Designing a nanobody against R-spondin-2

The site on R-spondin-2, a secreted enhancer of Wnt signalling, poses a mixed chemical problem. Arginines lie among phenylalanine, leucine and methionine side chains, so a binder must cover greasy surface without stranding positive charges away from water. All structures and binding outcomes here are computed predictions, not measurements.

The target sequence is: ETGICKGCLSCSKDNGCSRCQQKLFFFLRREGMRQYGECLHSCPSGYYGHRAPDMNRCARCRIENCDSCFSKDFCTKCKVGFYLHRGRCFDECPDGFAPLDETMECVEGTHHHHHHHHHH

The starting nanobody is: DVQLVESGGGLVQPGGSLRLSCAYSGSTYGILAMDWYRQAPGKERELVAGINFDDDPYADSTNYADSVKGRFTISRDSAKNTVYLQMNSLKPEDTAVYYCNAWQLRGGRLHTYWGQGTQVTVSS

The predicted pose of the binder on its target:
């Protein structure tokens, strides 16, 4: 129970952290029958660090088919079966782009890709 | 502060339904989540259902105790400042006082609030 107060300016046995040190992100965690506040250096999967004047907090990623995001509008890693393109996740890449399974990203895919040449 | 007032409890036969309401008022901006707990005589208070408030109310996330999944539904109407617990297929073991709870982030601090409770009795 003592570990949940790490990084807190205020903490209680029943509710965990109620205030965080300046650089940390507040997260309201649910585990089974318990709900409590935590102060985290980085947010859990599905959340991103939202900075605010009075307290930073973990905010939910709301990008469709996104596993990890940088902000509310910019995905950095998509769920399995989806490919990343300009902060969004697609089951098929947009026209002019092809899926790269090694990175789960859309890369520019013209009929000239195997004969590398300069694009203008 | 936030005030929470539960209503909608009562006596119902097994298999019946009730809808509980939790009206929240006062300084209500910054509410992050609201929950329903219940406590039966001689038992510890237990979480029943929770709803995490999203900036888009249609994107709220919900969670449920295993014992009520498929039977209970938590929801909210932000225009009425009310959270609901729809309880279907009620069983005698659902008999308890049901409490509304709220978690608010305001002024750089997490605040918690509890209602007075409403009695639900499931009996023949």

Numbering runs sequentially along each chain rather than by an antibody scheme. At the outset, the binder's CDR1 and CDR2 loops offer aspartates to target R30 and R62, while CDR3 lies against target F26, L28 and M55. Each variant is made from, and compared with, the best design so far, called the parent.

If the binder is given M34L/G50N/L110R, it is predicted to bind the target far worse. Binder M34 in CDR1 and G50 in CDR2 only graze target R30, but L110 in CDR3 rests against target S18 and F26 and shares a backbone hydrogen bond with S18. The variant has no reliable predicted pose. A charge may suit that partly nonpolar spot poorly, although the three substitutions cannot be separated.

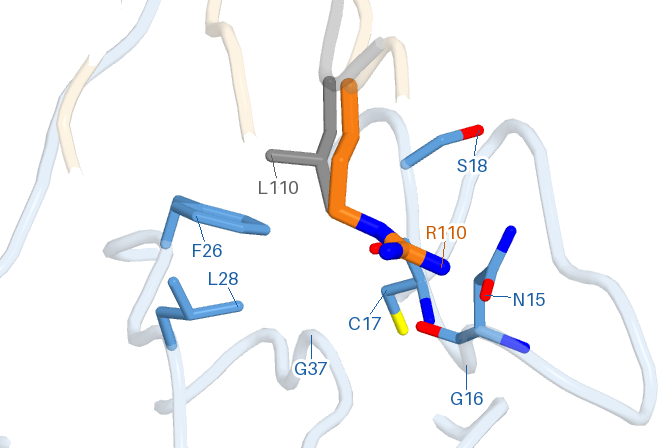
L110R near target S18, F26 and L28, with the old side chain in gray, the new one in orange and target residues in blue. These views use one predicted model apiece and draw its polar contacts as dashes; the text goes by what most predictions agree on, which may be fewer bonds.

D54N/G108L/L110W is expected to make the nanobody a far looser binder than the parent. Binder D54 in CDR2 gives up the charge that pairs with target R62. In CDR3, G108, whose backbone hydrogen-bonds to the target's own D54, gains a side chain, and L110 grows into a bulky indole. No convincing complex emerges, and either lost charge or crowding could be responsible.

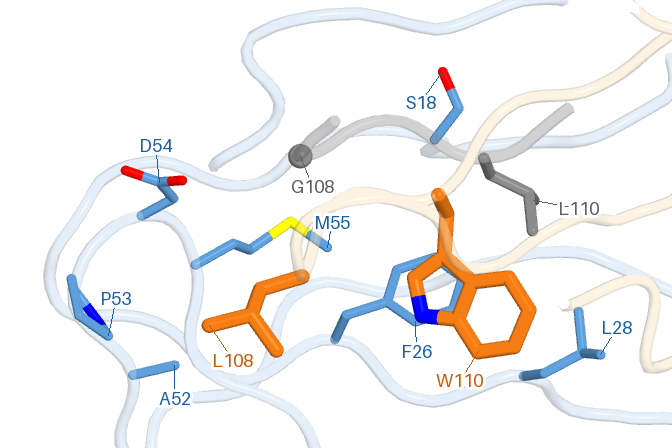
L110W and G108L, with target S18, F26, L28, D54 and M55.

The L105P variant, as modelled, binds the target much worse. In the parent, this CDR3 leucine lies against target M55, whereas the variant cannot be placed with confidence. Proline shortens the hydrophobic reach and restricts the backbone, so both packing and loop shape may suffer.

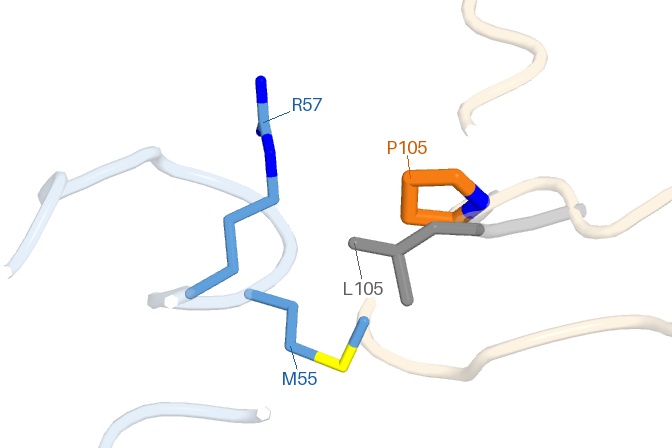
L105P beside target M55 and R57.

Per the model, D35I/G50S probably impairs recognition of the target severely. Binder D35 in CDR1 forms a salt bridge with target R30 and a hydrogen bond with target Q35. Isoleucine's side chain can make neither, which plausibly explains why no settled pose appears, though the serine added near R30 may contribute.

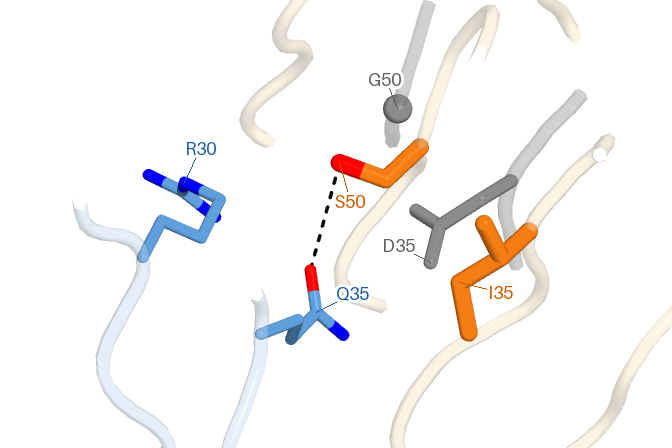
D35I and G50S, with target R30 and Q35.

Given L105M, the binder is predicted to bind worse, though the drop is smaller than with proline. The leucine's contact with target M55 again gives way to an uncertain pose. Methionine is nonpolar and easy on the backbone, so the inference is that leucine's branched shape matters as well as its hydrophobicity.

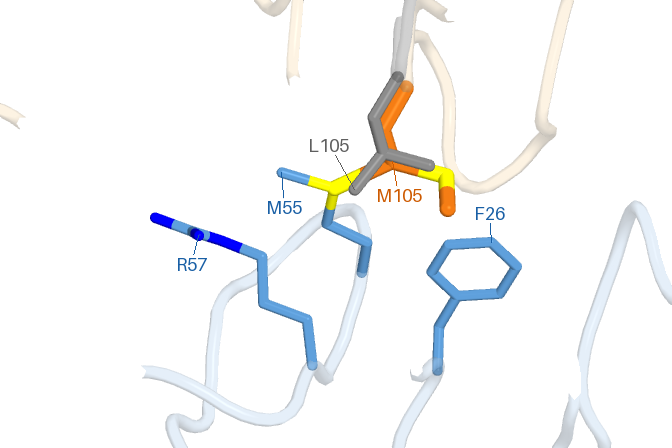
L105M among target F26, M55 and R57.

L32Y/I51E/G108T is expected to make for a much looser binder. In the parent, CDR1 L32 skims target F26, L28 and R57, CDR2 I51 skims target R30, and G108 makes its backbone hydrogen bond to target D54. With such light side-chain contacts and no dependable pose for the variant, the interface does not reveal the cause.

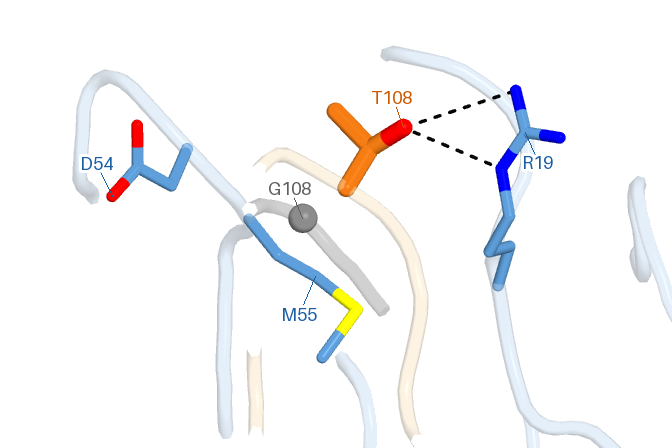
G108T near target R19, D54 and M55.

The D35I/I51Y variant is computed to bind far worse. It once more removes the carboxylate that holds target R30 and Q35, while enlarging binder I51, which hardly reaches R30, and it finds no clear binding mode. Two poor predictions sharing D35I point toward the aspartate, but neither tests it alone.

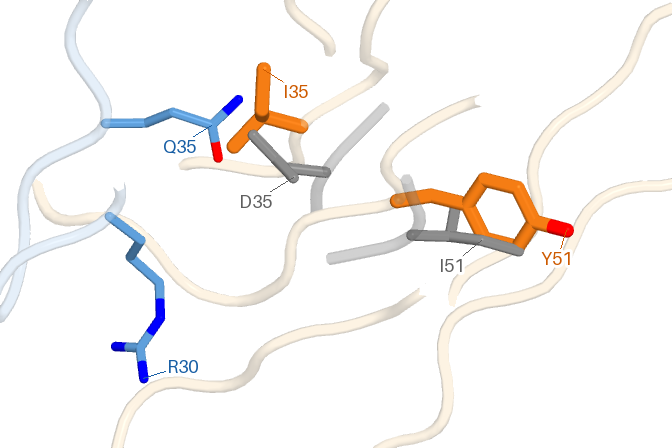
D35I and I51Y, with target R30 and Q35.

Per the model, W103F probably enhances recognition of the target. The CDR3 tryptophan lies against target N15, L28 and Q35, and phenylalanine keeps N15 and Q35. Binder L32 now covers target L28, binder A33 meets target Q35, and binder N52 gains a hydrogen bond to that glutamine, while framework E46 loses touch with target M33. The smaller ring seems to let neighbouring loops settle closer. This variant becomes the parent.

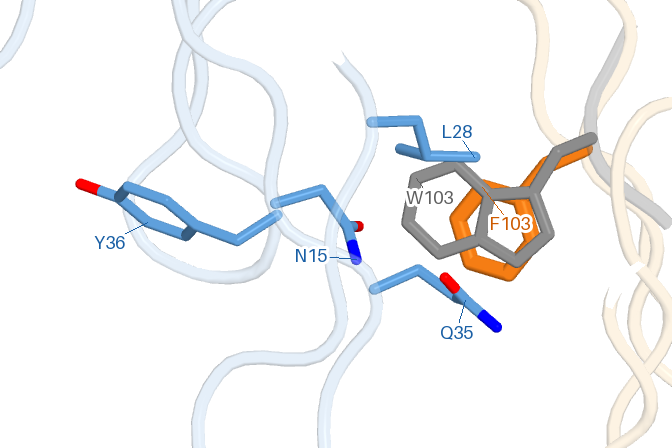
W103F among target N15, L28, Q35 and Y36.

If this parent is given L32Y/D54L, it is predicted to bind far worse. Binder L32 now sits on target L28, and binder D54 forms salt bridges with target R60 and R62. Tyrosine may overfill the first site, and leucine cannot pair with the arginines. Without a trustworthy pose, either explanation remains open.

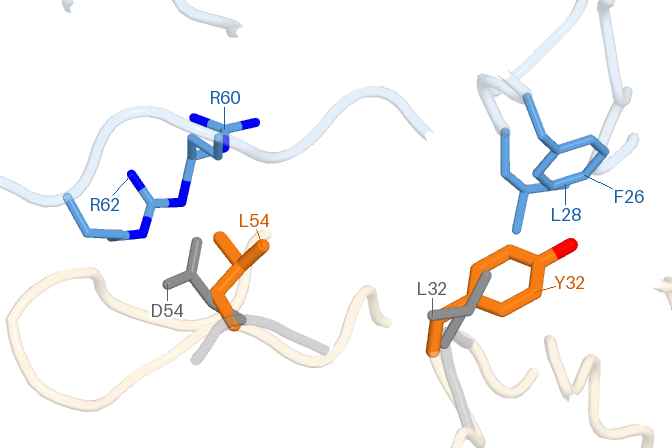
L32Y and D54L, with target F26, L28, R60 and R62.

F103E/G108L is expected to loosen binding greatly relative to the parent. The binder ring that covers target N15 and Q35 becomes a carboxylate, which is costly to bury, and the glycine bonded to target D54 becomes bulky. Both are plausible reasons why the variant has no well-defined position on the target.

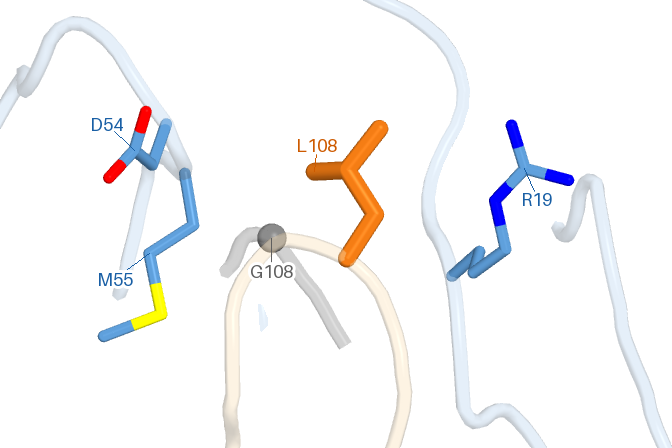
G108L near target R19, D54 and M55.

The D54Q/F103N/G108E variant, as modelled, binds much worse. It gives up the salt bridges to target R60 and R62, the aromatic packing against target N15 and Q35, and the glycine next to target D54. The predicted complex is too uncertain to show what the glutamate does, so this says little about any one substitution.

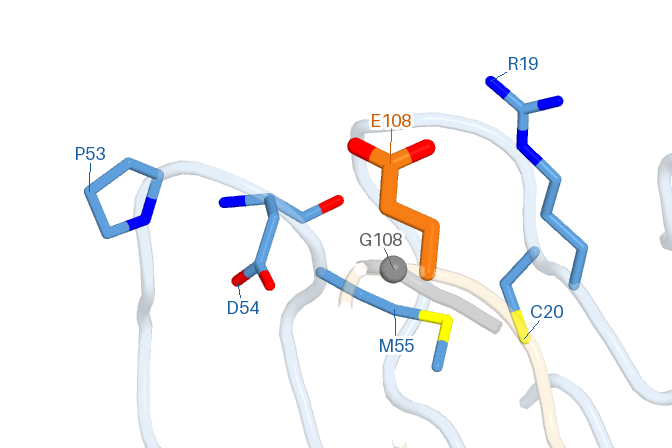
G108E, with target R19, P53, D54 and M55.

Per the model, G30L/D55E/G108D probably improves recognition. Binder G30 in CDR1 and D55 in CDR2 have no steady contacts, but the new L30 leans on target R57, and the longer E55 reaches target R62 to form a salt bridge. Binder D108 trades the glycine's hydrogen bond with target D54 for packing and a salt bridge with target R19. Arginine offers both a nonpolar stem and a charged tip, which could explain why leucine and acids both fit, though the credit belongs to the set. All three carry forward into the new parent.

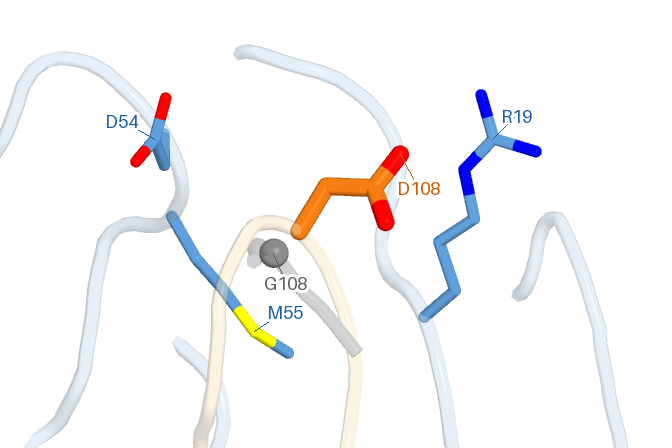
G108D near target R19, D54 and M55.

With F103L/D108G, the binder is predicted to bind far worse. Binder L103 touches target L28 and Q35 where phenylalanine touches N15 and Q35, and the restored glycine only brushes target S18, R19, D54 and M55. Losing the salt bridge to R19 is a reasonable explanation, but the aromatic ring disappears at the same time.

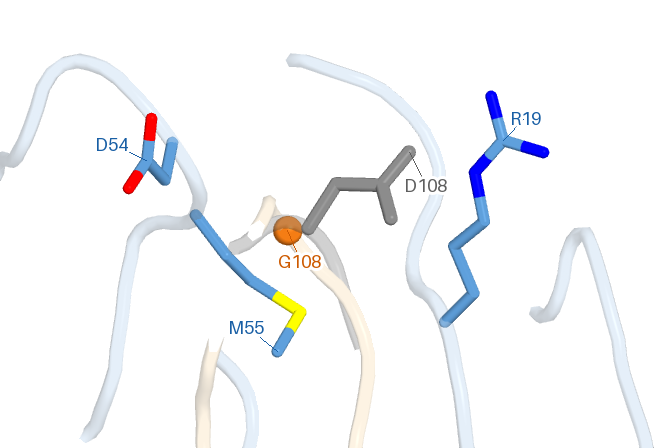
D108G near target R19, D54 and M55.

G50E is expected to make the nanobody a far looser binder. Binder G50 lies just within reach of target R30, so an acid might seem complementary, yet no credible pose results. Every variant that adds a side chain here fares badly in prediction, which suggests there is too little room for one.

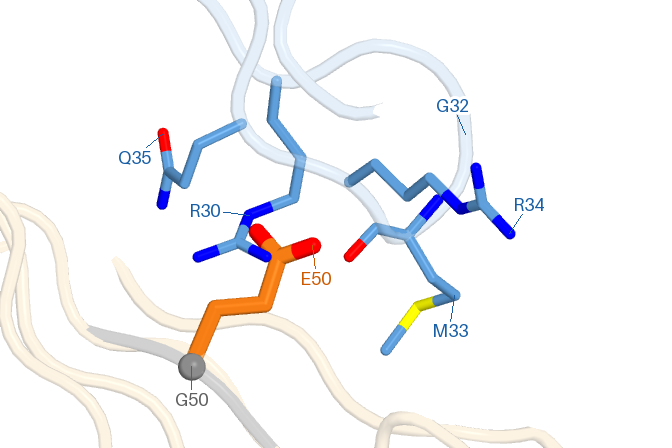
G50E, with target R30, M33 and Q35.

The D56W/T112I variant is computed to bind the target better. In CDR2, D56 by now only grazes target R62, and tryptophan makes similarly faint contact with target R62 and E64. In CDR3, T112 has no steady partner, whereas isoleucine rests against target N15. That is the clearer structural gain, but neither substitution is tested alone. Both are kept.

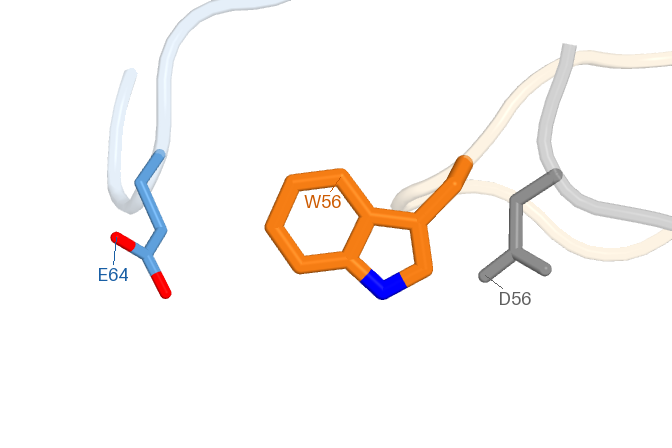
D56W beside target E64.

The best design overall is therefore G30L/D55E/D56W/W103F/G108D/T112I. It is predicted to bind far better than the starting nanobody, with a confidently modelled interface.

Its sequence is: DVQLVESGGGLVQPGGSLRLSCAYSGSTYLILAMDWYRQAPGKERELVAGINFDEWPYADSTNYADSVKGRFTISRDSAKNTVYLQMNSLKPEDTAVYYCNAFQLRGDRLHIYWGQGTQVTVSS

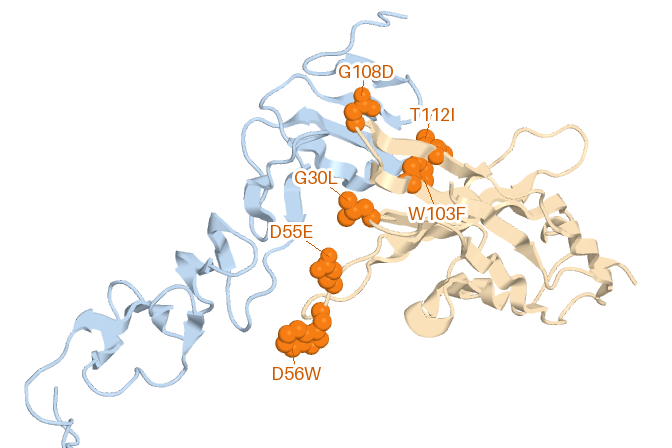
The whole final complex, with the target in pale blue, the binder in pale orange and side chains that differ from the start as orange spheres.

The predictions favor a binder whose acids are placed to reach the target's arginines. In the final design, binder D35 pairs with target R30, binder D54 with target R60, binder E55 with target R62, and binder D108 with target R19. Binder N52 adds hydrogen bonds to target R30 and Q35.

Between those charges, they favor nonpolar side chains of moderate size. Phenylalanine is preferred to tryptophan at binder position 103, over target L28 and Q35, and leucine to methionine or proline at 105, against target F26, M55 and R57. Binder L110 covers target S18 and F26 while pairing with the S18 backbone, and binder L30, L32 and I112 meet target R57, L28 and N15 respectively.

They disfavor glutamate in place of binder G50, and possibly any side chain there. On the weaker evidence of combined substitutions, they also disfavor removing the paired acids, putting polar or charged residues at 103 or 110, and enlarging the leucines at 32 or 110 into aromatics.